Designing a minibinder against bacterial peptide deformylase

The starting design was a 66-residue minibinder modelled with its three helices against bacterial peptide deformylase, the enzyme that removes the formyl group from newly made proteins.

Target sequence: MTIHRIRLLGDPVLRMRSEPVTNHRSPAVRLVGTDMKETLQDLKARHGIGRGLSAPQIGAPMRMIYVEIDEPWLLLNPEIIDVGVEDFLVWDSCFSFPDFMVQVQRAYHIRVNYLDTRGEEQQVDAEGPLAELLQHEIDHLDGVLIVDRPAGLDPFCLREEWNKHYGDVGLYGEPTPRHEPLASTPI

Starting binder sequence: SENLLRLLRKVLAKYQRDDEAAKASGEPDEENLAKVKKYGFDTVEEYIAYLKSLVAKYEAAIKRAQ

Predicted structure:
């Protein structure tokens, strides 16, 4: 059980394509899953916020993400298999570069396939903030960071300036029908 | 990209300016120390060194793309 120093922007591991999990029972899956949970819980305690973490962010280039809004949720080999017709703009942040926010465009509705820790195939429909979170964490598995997906007129903001000017407005824009495809074409 | 490099330079300049002011006054930079400890650094100086190396990396990458 190890709390990791989060890998920061500039670390090559954040740019790797993570490898599929082929054995859900492997010691590596158990170890990395436990380390992600403990690291996220430590980051949440230190920052006061945070909902998810990817395996590359703790130096493990494996296709695993960990989400904890209310309950622990470990996803192996998560893949977006359907994308709804609406997008929204989101001011997003990442533990890997905590001094600034990036405005990104996300699909408002997605469907995700994944393998659970028992090795069983699962499917989830996500919308809004959960859809944004899953798109964010799945991007990490492909070496894609929010700094690669800026959207809007002025999409980079220092966190302190964002809090000052946008803190009362909120992170999430209203969903609207897509005029242009997202940067990565869904299905 | 050039917009990200500009932002990283602004972040670096902020920490450098605050660090210089703290050294000049003899008062510790408690706010920035608390921030960088959240990020996993022991000191503001370590974080500044990281930011310098990151800026240099993006400067080199942009120069190669030109």
């Amino acid at each position: 059980m190890t709390i990791h120093r989060i890998r920061l922007l500039g670390d090559p591991v954040l740019r790797m394509r993570s490898e599929p999990v082929t054995n859900h029972r492997s010691p590596a899956v158990r170890l990395v899953g436990t380390d992600m949970k403990e690291t996220l819980q430590d980051l949440k305690a230190r920052h006061g916020i945070g909902r998810g973490l990817s395996a590359p962010q703790i130096g493990a280039p494996m296709r695993m993400i960990y989400v904890e809004i209310d309950e622990p949720w470990l996803l192996l080999n998560p893949e977006i298999i359907d994308v709804g017709v609406e997008d929204f703009l989101v001011w997003d942040s990442c533990f890997s570069f905590p001094d600034f926010m990036v405005q990104v465009q996300r699909a408002y509705h997605i469907r995700v396939n994944y393998l659970d820790t028992r090795g069983e195939e699962q499917q989830v429909d996500a919308e809004g903030p959960l859809a944004e979170l899953l798109q964010h964490e799945i991007d990490h598995l492909d070496g894609v960071l929010i700094v690669d997906r800026p959207a809007g007129l002025d999409p980079f903001c220092l966190r302190e300036e964002w809090n000052k000017h946008y803190g009362d407005v909120g992170l999430y824009g209203e969903p609207t029908p897509r005029h242009e495809p997202l940067a990565s074409t869904p299905i | 990209s050039e917009n990200l490099l500009r932002l990283l330079r602004k972040v670096l300049a902020k920490y450098q300016r605050d660090d210089e002011a703290a050294k000049a006054s003899g008062e510790p930079d408690e706010e920035n120390l608390a921030k960088v400890k959240k990020y996993g650094f022991d000191t503001v100086e370590e974080y500044i060194a990281y930011l310098k190396s990151l800026v240099a990396k993006y400067e080199a990458a942009i120069k190669r793309a030109q």

All structures and changes in binding described here were predicted by computer, and none was measured experimentally.

On the binder's first helix, Asn3, Leu4 and Leu7 lay along a hydrophobic patch formed by target Phe100, Val147, Phe156 and Leu158. Binder Tyr15, Tyr39 and Tyr47 converged on target Asp99 and hydrogen bonded to it. The second helix reached target Arg46, His47 and Glu160, while the third covered the target loop from Leu8 to Gly10. Each variant was made from the best design so far and compared with it.

Replacing binder Leu4 with Glu and Lys57 with Gln gave a variant predicted to bind worse. Leu4 had rested against target Phe100 and Val147. Glutamate kept only Val147 and brought its negative charge near target Asp148, a likely source of repulsion. Gln57 also lost the lysine's hydrogen bond to the backbone of target Gly10.

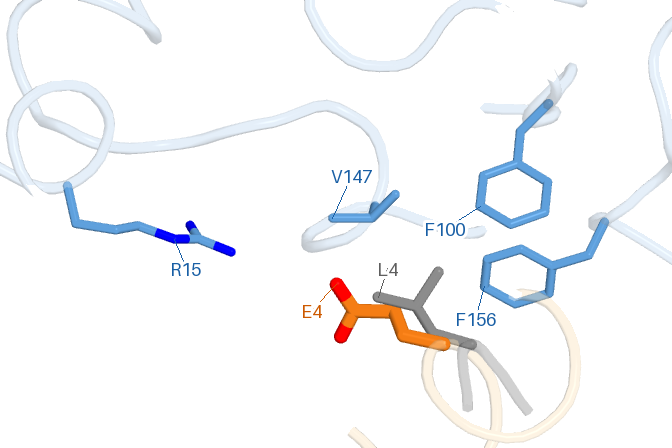
Binder Leu4 to Glu, with the old side chain in gray, the new one in orange, and target Arg15, Phe100, Val147 and Phe156 in blue. Only one of the repeated predictions is pictured each time, with dashes for its possible hydrogen bonds; the discussion ignores those that don't recur across predictions.

The binder replacements Lys35 to Met and Tyr50 to Lys ranked far lower than the start. Lys35 had formed a salt bridge with target Glu160, and Tyr50 had lain against target Leu8 while hydrogen bonding to the backbone of Leu9. The variant could not be placed reliably on the target, so its new contacts were unknown.

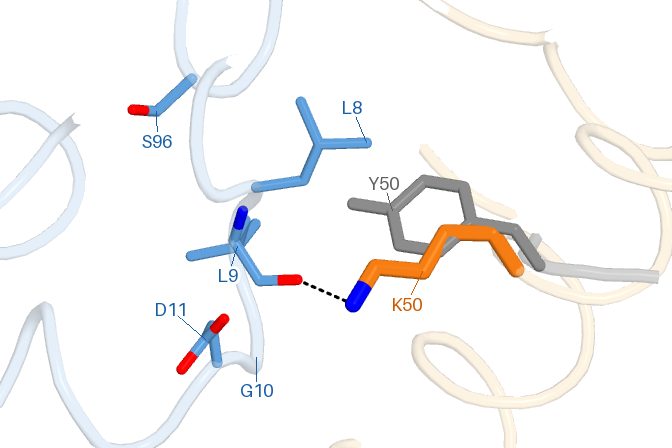
Binder Tyr50 to Lys, near target Leu8, Leu9 and Gly10.

With Asn3 to Leu and Lys38 to Asp, the binder was predicted to bind better, and this became the best design so far. Leu3 kept the asparagine's contact with target Phe156 and added Pro155, both suitable neighbors for a nonpolar side chain. Lys38 had met target Arg46 and His47 through packing and backbone hydrogen bonds, whereas Asp38 made a salt bridge with Arg46 and a hydrogen bond to His47. Binder Leu4 also gained target Phe156, and binder Val11 gained target Leu158. Closer packing, complementary charge or both may have helped.

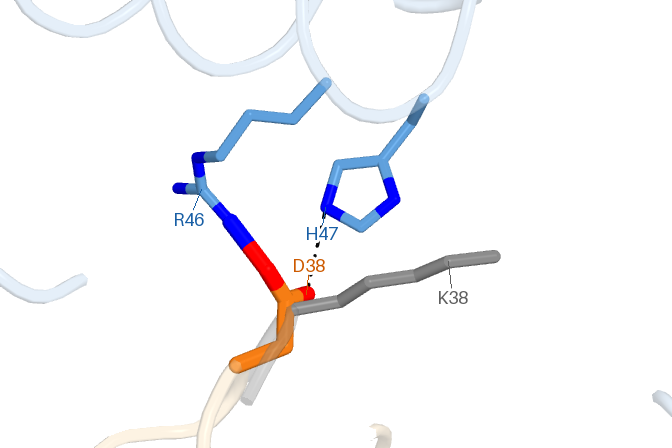
Binder Lys38 to Asp, beside target Arg46 and His47.

Binder Leu3 to Phe with Val11 to Ile was computed to be unfavorable. Phe3 stayed on target Phe156 but lost Pro155, while Ile11 added target Phe100 to the valine's contacts with Asp99 and Leu158. With both gains and losses, the contacts offered no clear explanation.

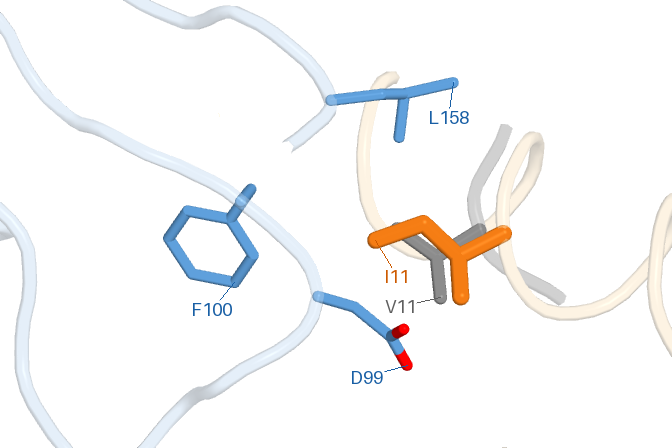
Binder Val11 to Ile, among target Asp99, Phe100 and Leu158.

A variant carrying Lys14 to Leu and Tyr47 to Phe ranked lower. Binder Lys14 had made a salt bridge with target Glu160, but leucine only grazed target Leu158. Phenylalanine lacks the tyrosine hydroxyl, and position 47 lost its hydrogen bond to target Asp99. Either polar loss could have accounted for the decline.

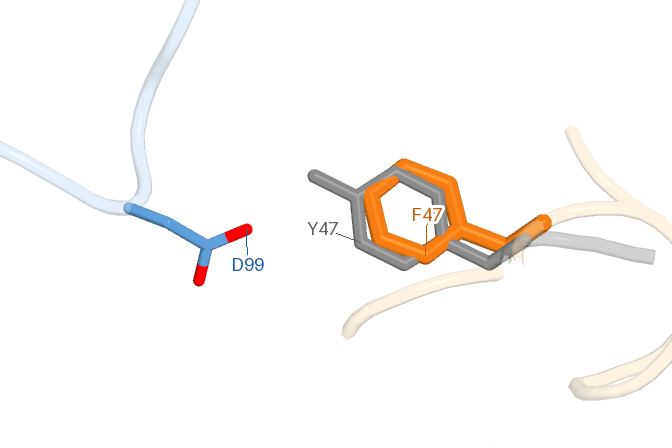
Binder Tyr47 to Phe, next to target Asp99.

Binder Leu7 to Ala with Val11 to Leu was computed to be favorable, and both replacements were carried forward alongside Leu3 and Asp38. Ala7 kept target Phe100 and Phe156 but gave up Leu158. Leu11 retained target Asp99 and Leu158 and reached Phe100. Elsewhere, binder Leu4 gained target Phe97, and binder Tyr39 settled against target Asp99. Positions 7 and 11 lie about a helical turn apart, so shrinking one while enlarging the other may have seated the helix better. Ile11 had touched the same target residues, so reaching Phe100 did not by itself ensure a gain.

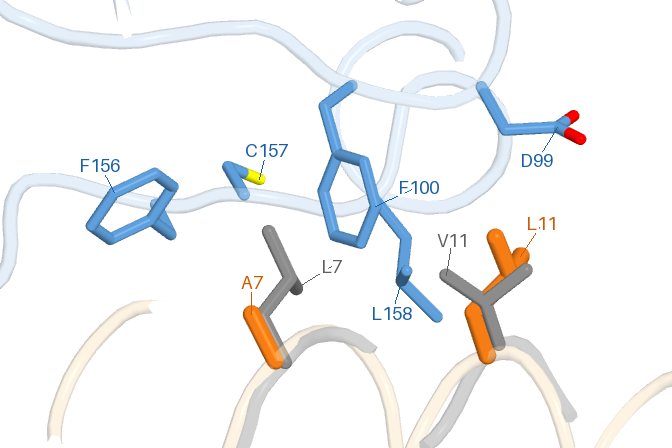
Binder Leu7 to Ala and Val11 to Leu, with target Asp99, Phe100, Phe156 and Leu158.

Changing binder Lys10 to Trp and Leu11 to Tyr made predicted binding far worse. Lys10 had no consistent partner, whereas Trp10 met target Leu158, and Tyr11 kept the leucine's neighbors. Binder Leu8 gained target Phe100, but packing was lost between binder Leu4 and target Phe97 and between binder Tyr15 and target Asp99. The bulky rings may have shifted the helix.

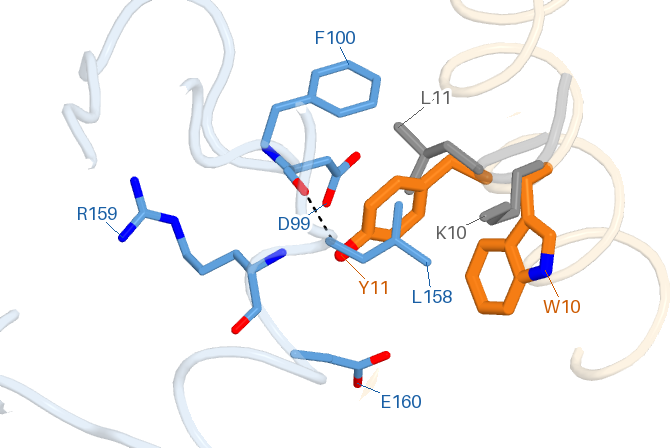
Binder Lys10 to Trp and Leu11 to Tyr, with target Asp99, Phe100 and Leu158.

The pairing of Asp38 to His and Tyr50 to Val in the binder ranked far lower. His38 still touched target His47, but lost the hydrogen bond to it and the salt bridge with Arg46. Val50, probably too short to reach target Leu8 and Leu9, made no lasting contact.

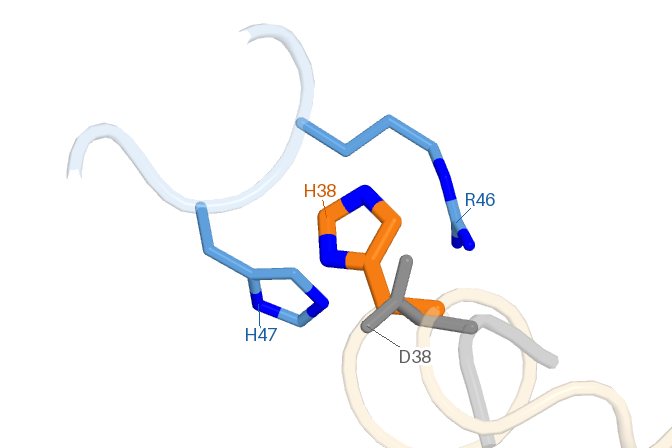
Binder Asp38 to His, beside target Arg46 and His47.

Binder Tyr39 to Ser with Tyr50 to Gln was computed to be strongly unfavorable. Tyr39 had lain against target Pro98 and Asp99 and hydrogen bonded to the latter, while serine only brushed target Arg5, Leu8 and Pro98. Gln50 kept just a faint contact with target Leu9. These smaller polar side chains apparently could not supply the reach and surface of the rings.

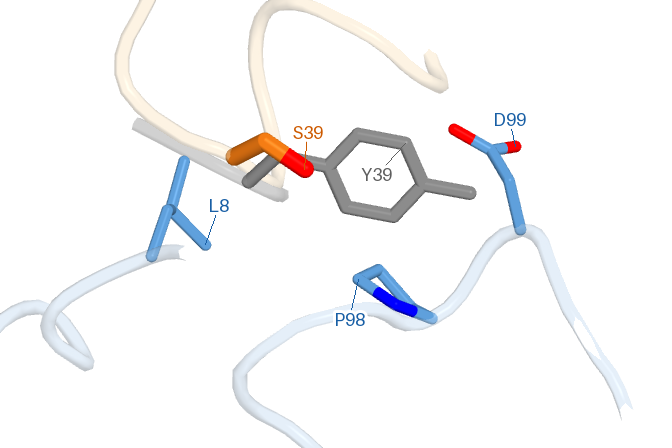
Binder Tyr39 to Ser, near target Leu8, Pro98 and Asp99.

The variant with Tyr15 to Lys and Tyr50 to Phe was predicted to bind worse. Despite its opposite charge, binder Lys15 hardly reached target Asp99, losing the tyrosine's packing and hydrogen bond. Phe50 stayed against target Leu8 but could not hydrogen bond to the Leu9 backbone. Binder Asp18 also came near target Glu160, possibly adding repulsion.

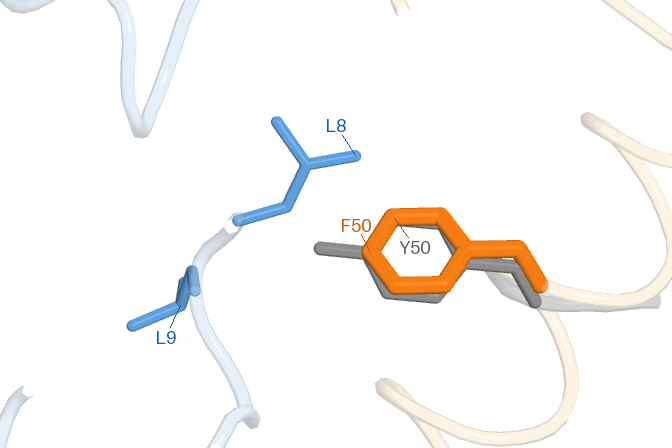
Binder Tyr50 to Phe, beside target Leu8 and Leu9.

Combining binder Leu3 to Phe with Tyr50 to Phe also ranked lower. This time Phe3 kept both target Pro155 and Phe156, while Phe50 again lost the bond to the target Leu9 backbone. That suggested a role for the Tyr50 hydroxyl, although a poorer fit of Phe3 remained possible.

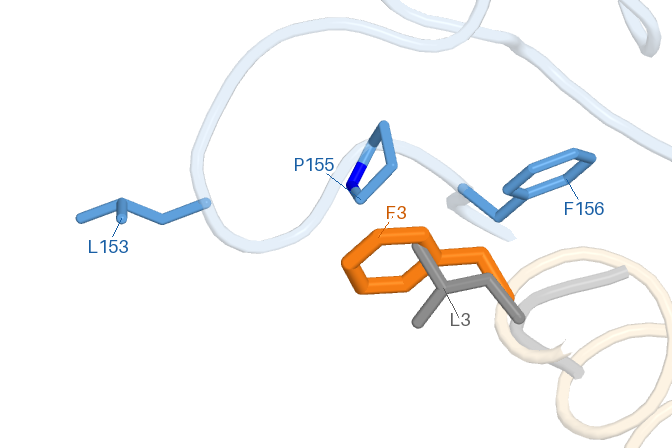
Binder Leu3 to Phe, near target Leu153, Pro155 and Phe156.

A binder bearing Leu3 to Glu and Leu8 to Ala was predicted to bind far worse. Glu3 remained against target Pro155 and Phe156. Binder Leu8 had only skimmed target Phe97 and Phe100, and alanine still skimmed Phe100, while binder Tyr58 gained target Leu9. These small contact changes did not explain so large a drop. Placing a charge on a nonpolar surface may have been costly, or Leu8 may have supported the binder's own fold.

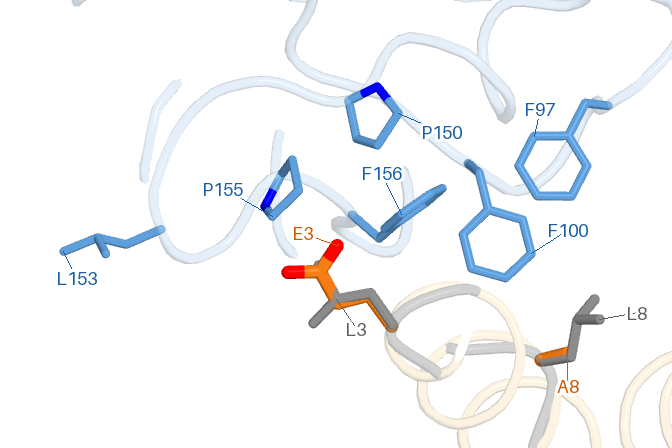
Binder Leu3 to Glu and Leu8 to Ala, with target Phe97, Phe100, Pro155 and Phe156.

Together, binder Leu4 to Asp and Tyr39 to Arg were computed to be highly unfavorable. Asp4 kept target Val147, lost Phe97 and Phe156, and sat near the like charge of Asp148, as Glu4 had. Arg39 stayed on target Pro98 and exchanged the tyrosine's packing and hydrogen bond at Asp99 for a salt bridge, which seemingly could not offset the losses.

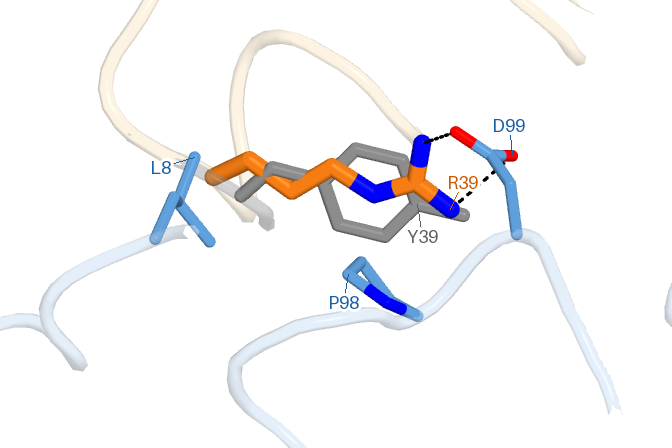
Binder Tyr39 to Arg, near target Leu8, Pro98 and Asp99.

Binder Tyr47 to Thr with Leu54 to Phe ranked far lower. Tyr47 had hydrogen bonded to target Asp99, and Leu54 had rested on target Leu9. The predicted arrangement of this variant was too uncertain to show what either new side chain did.

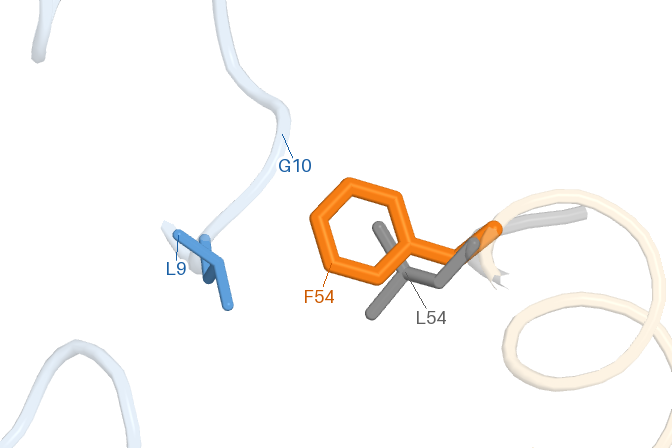
Binder Leu54 to Phe, beside target Leu9 and Gly10.

With Leu54 to Lys and Tyr58 to Lys, the binder was predicted to bind worse. Lys54 only grazed target Leu9 and Gly10, and Lys58 lost the tyrosine's light contact with target Leu9 and Arg15. Reduced hydrophobic cover over Leu9 was a plausible cause.

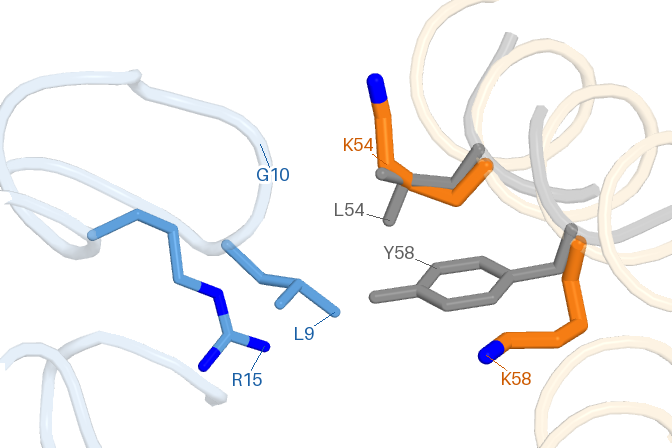
Binder Leu54 to Lys and Tyr58 to Lys, with target Leu9, Gly10 and Arg15.

The best design overall carried Asn3 to Leu, Leu7 to Ala, Val11 to Leu and Lys38 to Asp. It was predicted to bind far better than the start, with a confidently modelled interface.

Final binder sequence: SELLLRALRKLLAKYQRDDEAAKASGEPDEENLAKVKDYGFDTVEEYIAYLKSLVAKYEAAIKRAQ

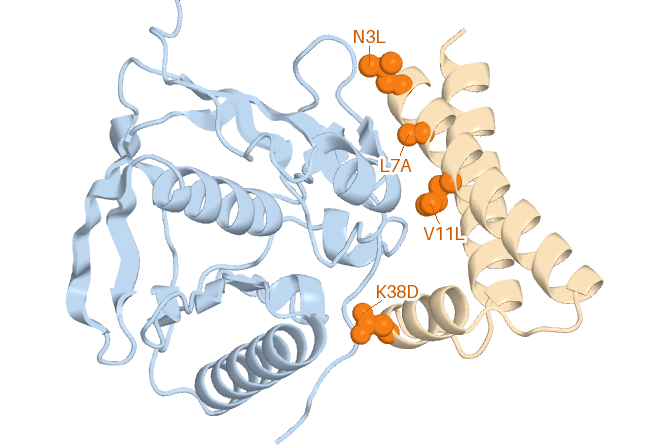
The whole final complex, with the target in pale blue, the binder in pale orange and the side chains that differ from the start as orange spheres.

Because replacements came in pairs, the preferences of individual positions remained inferences. Over the target's hydrophobic patch around Phe100 and Phe156, the predictions favored leucines at binder positions 3, 4 and 11, with a small alanine at 7. Around target Asp99 they favored hydrogen-bonding tyrosines at 15, 39 and 47. The target's Leu8 and Leu9 were best matched by binder Tyr50, offering both ring and hydroxyl, with nonpolar Phe41 and Leu54 alongside. Complementary charges completed the interface, with binder Asp38 facing target Arg46 and binder Lys14 facing target Glu160. The predictions disfavored variants that put acids at 3 or 4, brought large aromatic rings to 3, 10 or 11, placed lysine over target Leu9, or gave up the hydrogen-bonding tyrosines.